# A Helical Minibinder for an NlpC/P60 Lipoprotein

A single cysteine, in a site rich in tyrosines and histidines, marked the surface we are going to look at. It belonged to our target, a bacterial lipoprotein of the NlpC/P60 family, and facing it was a 67-residue minibinder. Every structure and outcome here was computed, and none was measured in the laboratory.

Target sequence: MFYVELVINLTVAHFDNATAQAIMNEALKYQGWKYVYGGSNPNTSFDCSGLVQWCYGKAGISLPRTAQAQYDATQHLPLSQAKAGDLVFFHSTYNAGSYVTHVGIYVGNNQMYHAGDPIGYADLNSSYWQQHLIGAGRVKQ

Starting binder: MSEMERLSKEYERRFQEIYDRYERTGDKARFEREAKRAWEEIMRGTKDSDLRGFASHIYESYKEKVQ

Backbone model:
């Protein structure tokens, strides 16, 4: 049932990959937290790429600070091939000097976990996210 | 154009206008008042977490340009 899967995903993240599970277990600690521009740790809260950098770092994986640099550091693939834990990247979500303007963590079922305000889930089926989608990025295993 | 796309572009234009006034006048205090008021109005007016995140990002990025 669709709503049963949604309820399960909102309470406890279940992933097949131990690394993806560790990343999401960390990320879920910050659900409901406020977006903070320039934030990259729990003392400050997070922006989009700061949340990603922190959660991957807690799982032992070092990522660069910015969404553009994270995009450049990952193997790119279509969203249709993304697995839970992969990153998802977007353009033109605001005026910027970089191509990549936003990043989230793919969690399956065309959903991402990201630093909105508050931090939480977003539906990638929305026309907005589809219009701004670049694609997924996989961090080297 | 989706409602989220329309609103995010409207927010960007609003903050750009406030910033352009700062560039013409050098009046940092006026920028700070106008930008904060705009941000507060947006945050009261929407419950959408993605739009709120965009508004906060846009607001802080313009504040950084003024610092």
């Amino acid at each position: 049932m669709f709503y049963v899967e949604l309820v399960i995903n909102l309470t406890v993240a279940h992933f097949d990959n131990a690394t993806a599970q560790a990343i999401m277990n960390e990320a879920l600690k910050y659900q409901g937290w406020k977006y903070v521009y320039g934030g990259s740790n729990p003392n400050t809260s997070f922006d989009c790429s700061g949340l990603v950098q922190w959660c991957y770092g807690k799982a032992g994986i070092s990522l660069p600070r910015t969404a553009q640099a994270q995009y450049d550091a990952t193997q790119h693939l279509p969203l249709s091939q993304a697995k839970a834990g992969d990153l998802v990247f977007f353009h033109s979500t605001y005026n910027a000097g970089s191509y990549v303007t936003h990043v989230g963590i793919y969690v399956g079922n065309n959903q991402m976990y990201h630093a909105g305000d508050p931090i939480g889930y977003a539906d990638l089926n929305s026309s907005y996210w589809q219009q701004h989608l670049i694609g997924a990025g996989r961090v080297k295993q | 154009m989706s409602e989220m796309e329309r609103l995010s572009k409207e927010y960007e234009r609003r903050f750009q206008e406030i910033y352009d006034r700062y560039e013409r006048t050098g009046d940092k205090a006026r920028f700070e008042r106008e930008a904060k008021r705009a941000w507060e109005e947006i945050m009261r007016g929407t419950k959408d977490s993605d739009l709120r995140g965009f508004a906060s990002h846009i607001y802080e990025s313009y504040k950084e340009k003024v610092q």

Let's get our bearings. The binder's third helix ran from the target's D117 and W129 across to its loop tyrosines Y35, Y37 and Y94, near that cysteine, C48. The first helix leaned on the target's Y128 and H132. Each trial edited the best design so far, which I'll call the parent.

## The third helix beside the target's W129

Trial 1 was F54I, in the third helix, where the phenylalanine had rested against the target's T93, Y128 and W129. The variant was a far better predicted binder and became the parent. Isoleucine kept only Y128, but binder M4 now reached W129, S49 met P118, and R52 formed a salt bridge with D117. Binder H57 lost a hydrogen bond to Y94, and S61 left Y37. Perhaps the compact, branched side chain let the helices settle more comfortably.

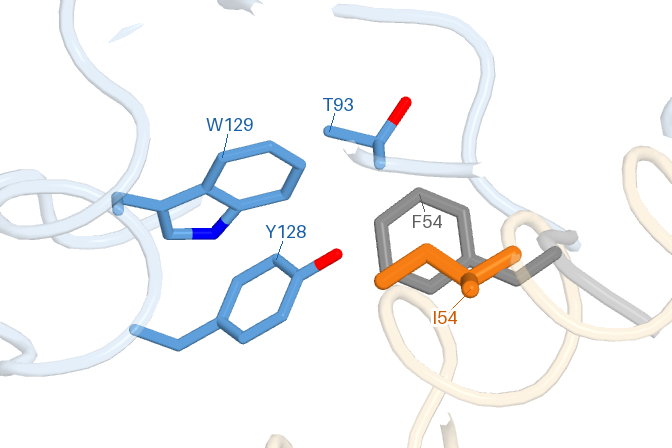
F54I, with the old side chain in gray, the new one in orange, and target residues T93, Y128 and W129 in blue. Dashes in these pictures mark polar contacts in a single prediction; some don't hold up in repeat predictions, and the text doesn't count them.

Trial 2 moved one turn back for D50R. The aspartate had hydrogen-bonded to the target's H114 and W129 and lain against the tryptophan. The modelled interface deteriorated sharply. The binder could not be placed reliably, so I can only suggest that a long, positive side chain was hard to accommodate there.

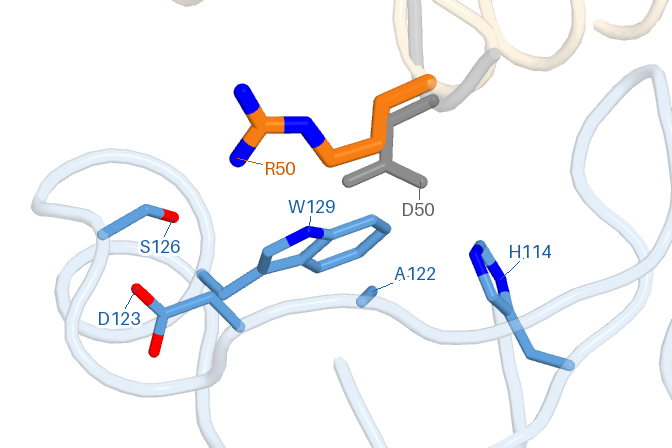
D50R laid onto the parent's pose, near target H114, A122 and W129.

## The first helix and the tyrosine loops

Trial 3 combined E5L/E60D. In the first helix, E5 had touched the target's Y128 and hydrogen-bonded to H132, while E60, in the third, had rested on target Y37. The pair underperformed badly in silico, with no dependable binding position. Leucine's side chain cannot hydrogen-bond and aspartate has less reach than glutamate, so either edit could have been responsible.

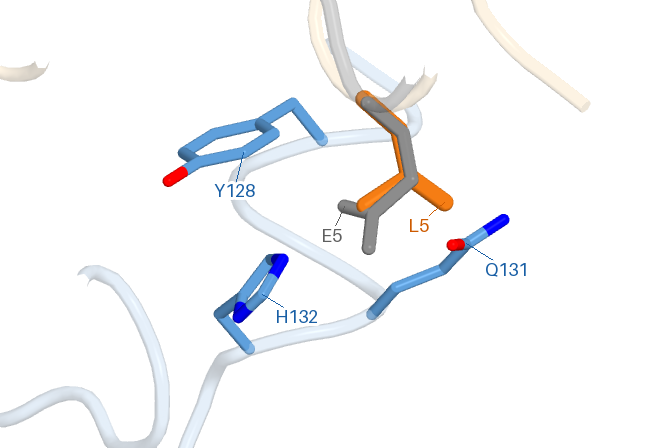
E5L beside target Y128, Q131 and H132.

In trial 4, E5D/S61H shortened that same E5 and replaced a serine lying against the target's Y94. This was a poorer predicted binder. D5 retained Y128 and H132, and H61 kept Y94 while adding a hydrogen bond to the backbone of target N95. Binder S2 and H57 gained contacts too, but R52 lost its salt bridge. That loss may have mattered, though we cannot assign it to either edit.

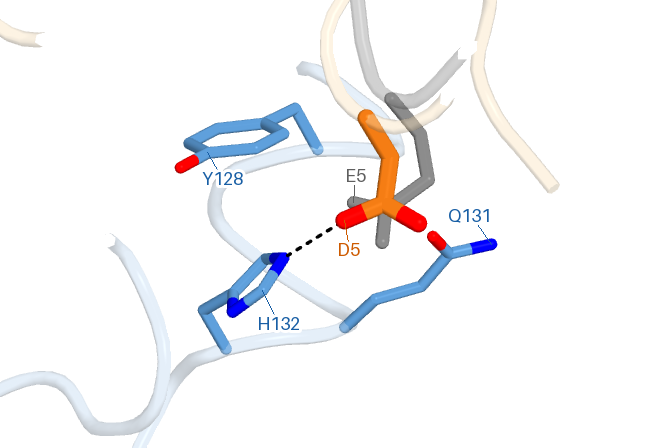
E5D with target Y128, Q131 and H132.

Trial 5 made E5T alone, again removing the glutamate that met the target's Y128 and H132. The modelled interface deteriorated greatly. Threonine gave up both for a hydrogen bond to target Q131, and binder M4 came away from W129. Glutamate's length probably helped seat the first helix.

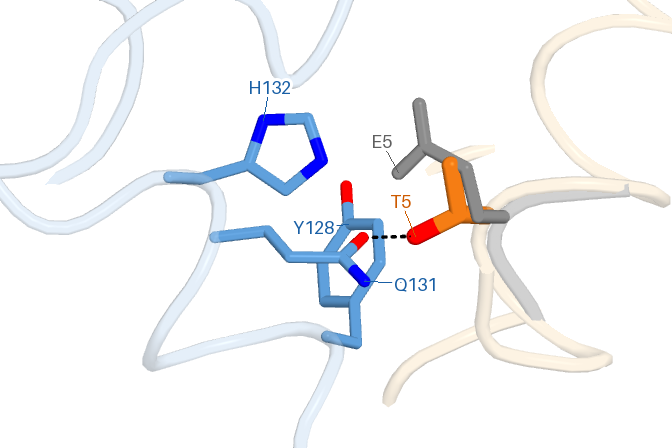
E5T and the target's Y128, Q131 and H132.

## Along the face of the third helix

Trial 6, E60I, put a branched hydrocarbon in place of the glutamate on the target's Y37. The result was a far poorer predicted binder, whose placement was uncertain. A neighbouring tyrosine need not call for a hydrophobic partner, and this spot may have suited a flexible, polar one.

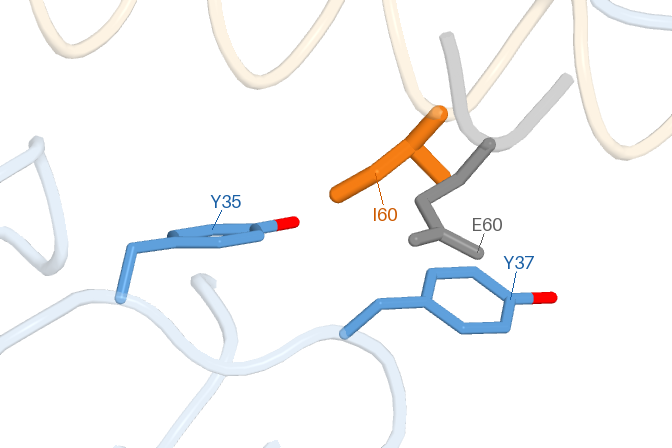
E60I near target Y35 and Y37.

Trial 7 was I54M, at the isoleucine touching the target's Y128. It underperformed the parent by a wide margin in silico. There was no trustworthy arrangement to inspect, but flexible methionine may have supplied a less definite packing shape.

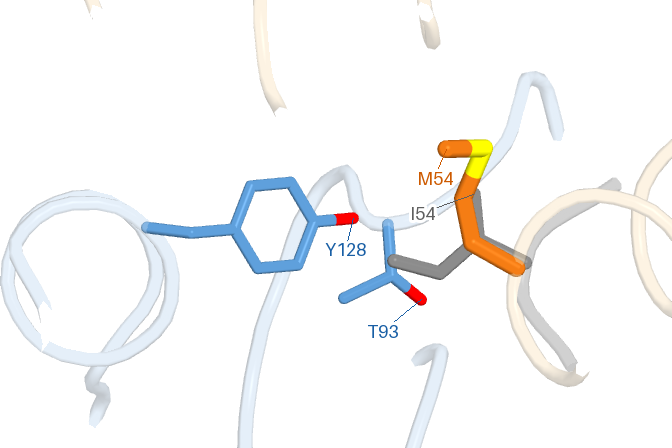
I54M beside target T93 and Y128.

Trial 8, S56T, added a methyl group to a serine resting on the target's Y35. The modelled interface improved, and this became the parent, carrying F54I/S56T. Threonine touched the same tyrosine, so the contacts did not explain the gain. A snugger fit against the ring was one possibility.

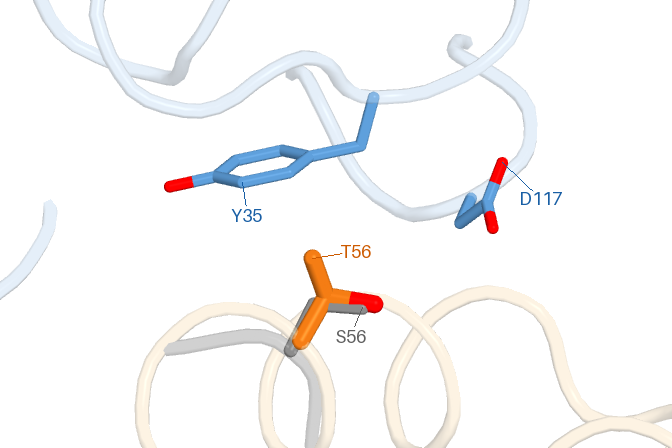
S56T with target Y35 and D117.

With trial 9 we returned to the glutamate on the target's Y37, this time as E60V. The variant was a much poorer predicted binder and could not be positioned with confidence. Valine, like isoleucine, is nonpolar and branches near the backbone, which again suggested a need for glutamate's reach or charge.

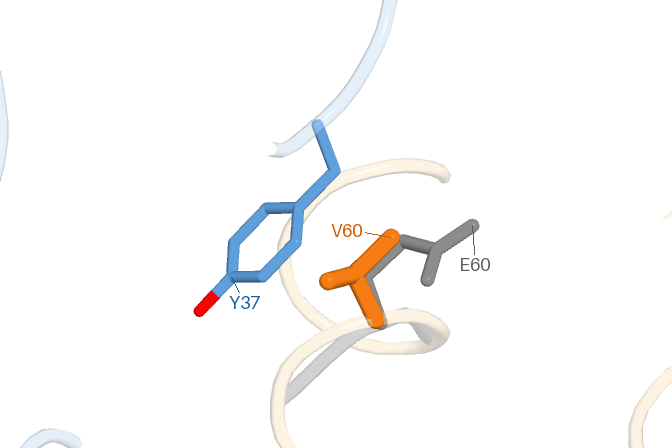
E60V laid onto the parent's pose, beside target Y37.

Trial 10 repeated I54M, at the contact with target Y128, now with T56 present. The modelled interface deteriorated markedly. This time methionine could be seen against Y128. Binder S49 gained packing with target D117, while M43 lost it and S61 parted from Y94. The longer side chain may have nudged the helix out of its preferred seat.

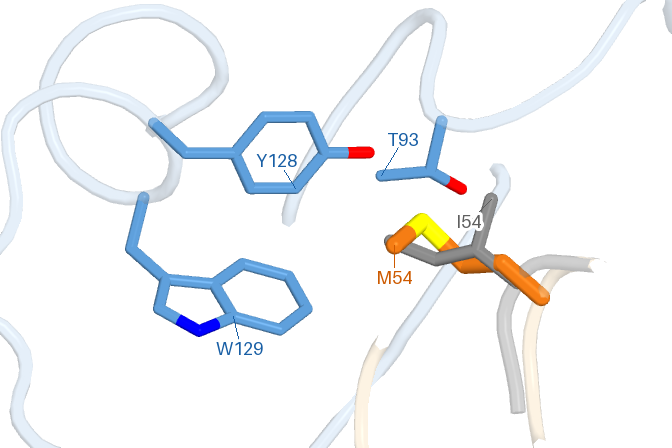
I54M among target T93, Y128 and W129.

## Around the target's Y94 and N95

Trial 11 paired E12Q/S61R. E12, in the first helix, had touched the target's N95, and S61 had touched Y94. Together the edits underperformed heavily in silico, leaving no reliable picture of the complex. Arginine might have crowded the loop, but this trial alone could not separate the two.

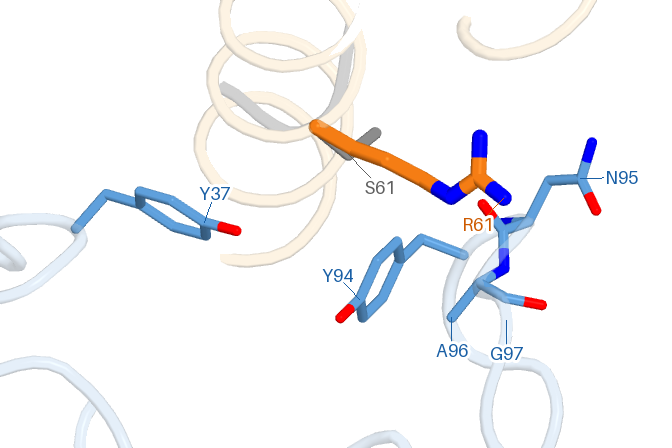
S61R laid onto the parent's pose, near target Y37, Y94 and N95.

Trial 12, I54Y, replaced the isoleucine against the target's Y128 with an aromatic ring. It gave a far poorer predicted binder, with no settled placement. Since isoleucine had now beaten phenylalanine, methionine and tyrosine, the likeliest reading was that this space suited a short, branched side chain.

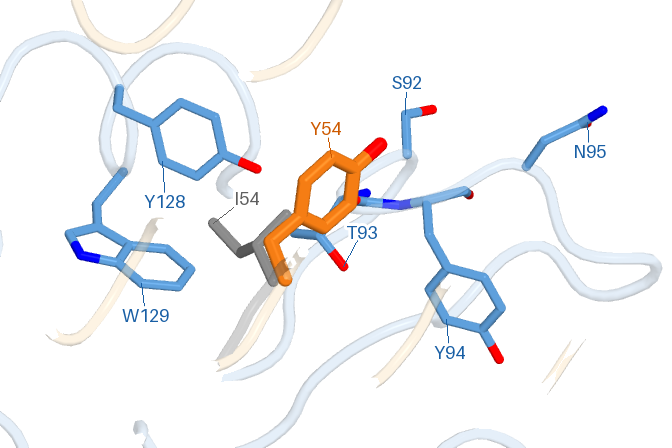
I54Y laid onto the parent's pose, among target T93, Y94, Y128 and W129.

Trial 13 was H57K/E60D. H57 had hydrogen-bonded to the target's Y35 and lain against Y37 and Y94, with E60 also on Y37. The modelled interface deteriorated. Yet lysine reached C48, ran alongside Y35 and Y94, and hydrogen-bonded to H102 and the backbone of T101, while D60 kept Y37. Elsewhere, binder R52 lost its salt bridge and I58 left Y94. Those losses may have outweighed the new bonds, though neither edit was tested alone.

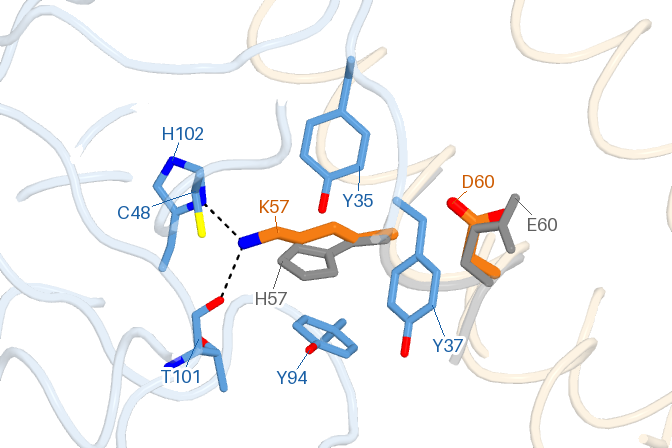
H57K/E60D with target Y35, Y37, C48, Y94, T101 and H102.

Trial 14 took E12Q by itself, at the contact with target N95. Predicted binding was essentially unchanged, and the parent stayed. Glutamine added a hydrogen bond to the N95 backbone and binder T56 gained one to D117, while R52's salt bridge disappeared and S61 shifted from Y94 to Y37. The changes apparently balanced, pointing to S61R as the likelier problem in trial 11.

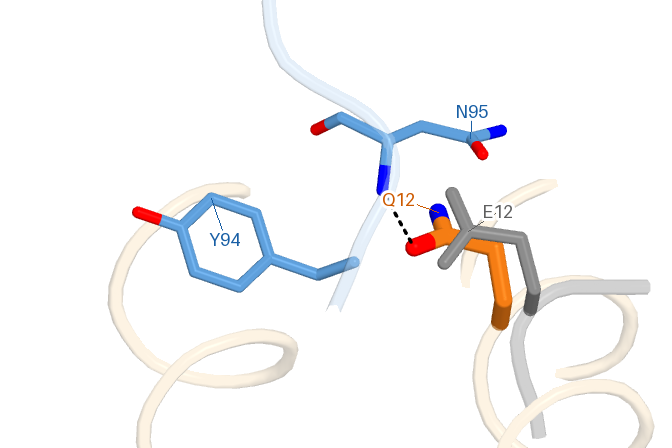
E12Q beside target Y94 and N95.

## From the target's H102 to D117 and H132

Trial 15 brought G53M/H57K. The glycine had only grazed the target's G116 and D117, and the histidine had sat among Y35, Y37 and Y94. This variant greatly outperformed the parent in silico and took its place. Methionine lay against target Y35, H102 and G116. Lysine again bonded to H102 and the T101 backbone, with its chain against Y35, Y37 and Y94, although binder M43 and I58 lost contacts. Plausibly, methionine filled space that glycine had left empty while lysine reached polar partners beyond the rings. The credit belonged to the pair, since neither edit was isolated.

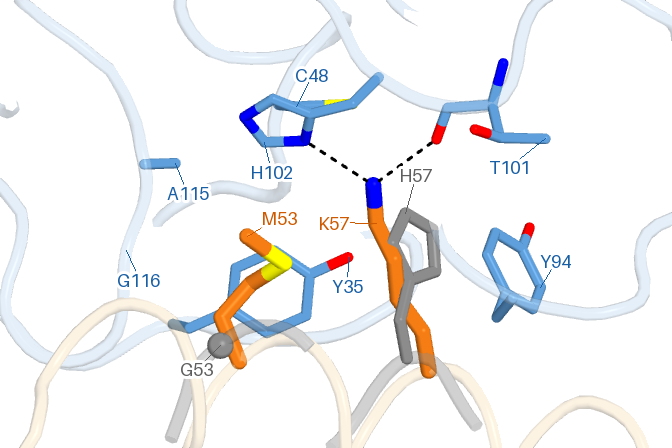
G53M/H57K with target Y35, C48, Y94, T101, H102 and G116.

Trial 16, D50G, removed the side chain that hydrogen-bonded to the target's H114 and W129. The modelled interface held about level, and the edit was not carried forward. Glycine made no lasting contact, so aspartate's bonds seemed to add little overall, perhaps because they only replaced bonds to water. Arginine's earlier result probably reflected its own bulk or charge.

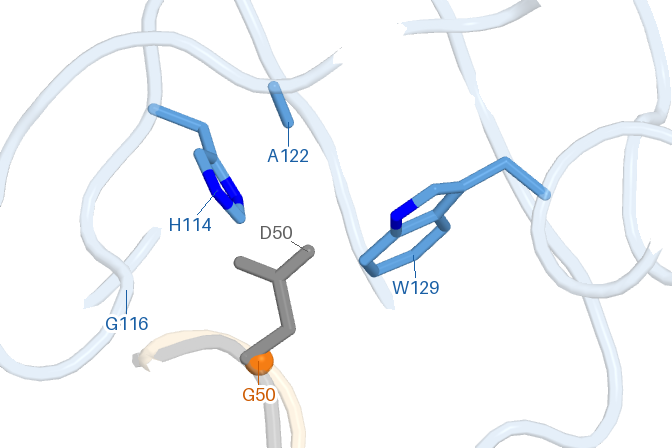
D50G near target H114, G116, A122 and W129.

In trial 17 the edits were S49T/K57Y. S49 had touched target D117 and shared a backbone hydrogen bond with it, while K57 had reached past the tyrosines to T101 and H102. Out came a far poorer predicted binder. Threonine preserved serine's contacts and added P118. Tyrosine stayed among the target's rings and bonded to Y35, but missed T101 and H102. Losing lysine's bonds was a plausible cause, although S49T could have contributed.

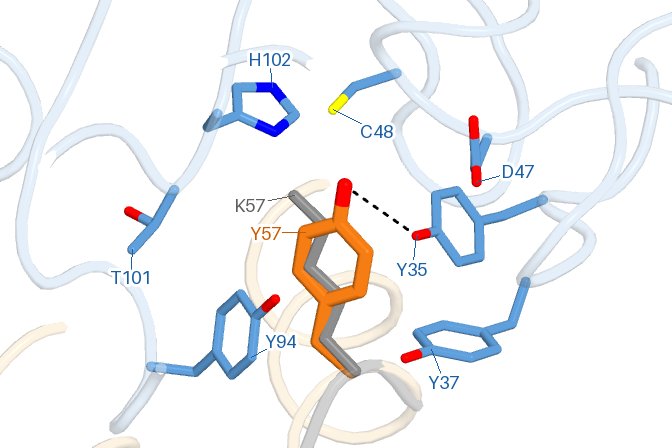
K57Y among target Y35, Y37, Y94, T101 and H102.

Trial 18 combined E5T/R52E. E5 had met the target's Y128 and H132, and R52 had held D117 through packing, a salt bridge and a hydrogen bond to its backbone. The modelled interface deteriorated severely. T5 kept Y128 and H132 this time and added Q131, and binder S2 gained contacts nearby, but E52 put a negative charge beside D117. Repulsion probably hurt, though E5T had already been costly alone.

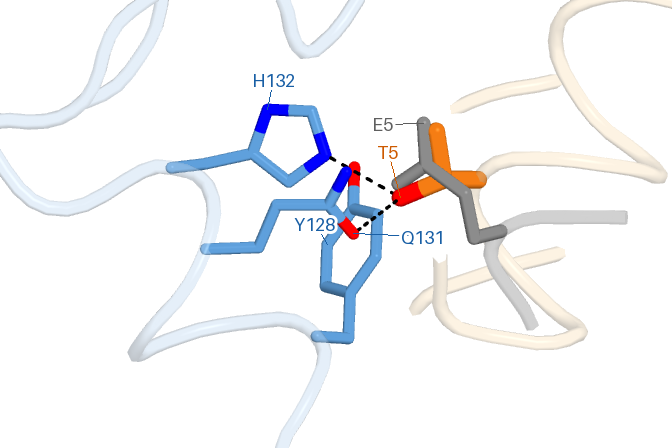
E5T near target Y128, Q131 and H132.

## The whole interface

The best design came from trial 15. It carried G53M/F54I/S56T/H57K and was a far better predicted binder than the start, with a confidently modelled interface.

Final binder: MSEMERLSKEYERRFQEIYDRYERTGDKARFEREAKRAWEEIMRGTKDSDLRMIATKIYESYKEKVQ

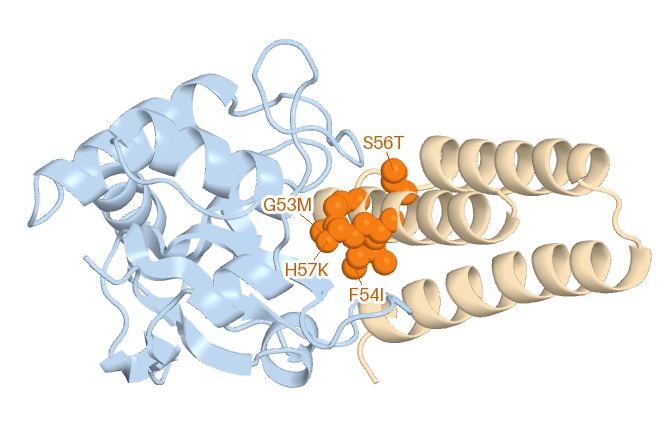
The final complex, with the target in pale blue, the binder in pale orange, and side chains that differ from the start as orange spheres.

So what did this target want? In the middle of the binder's third helix, the predictions favored compact isoleucine at 54 against the target's Y128 and threonine at 56 against Y35. They also favored methionine at 53 together with lysine at 57, one packing beside H102 and the other hydrogen-bonding to it and to the T101 backbone.

Around that centre, they favored keeping long, charged side chains: binder E5 at the target's Y128 and H132, E60 at Y37 and, on less direct evidence, R52 opposite D117. Position 12 tolerated glutamine and position 50 glycine, while 61 was probably best left small. The choices to avoid, by these predictions, were longer or aromatic residues at 54, branched hydrocarbons at 60, threonine at 5, arginine at 50 and, most likely, a negative charge facing the target's D117.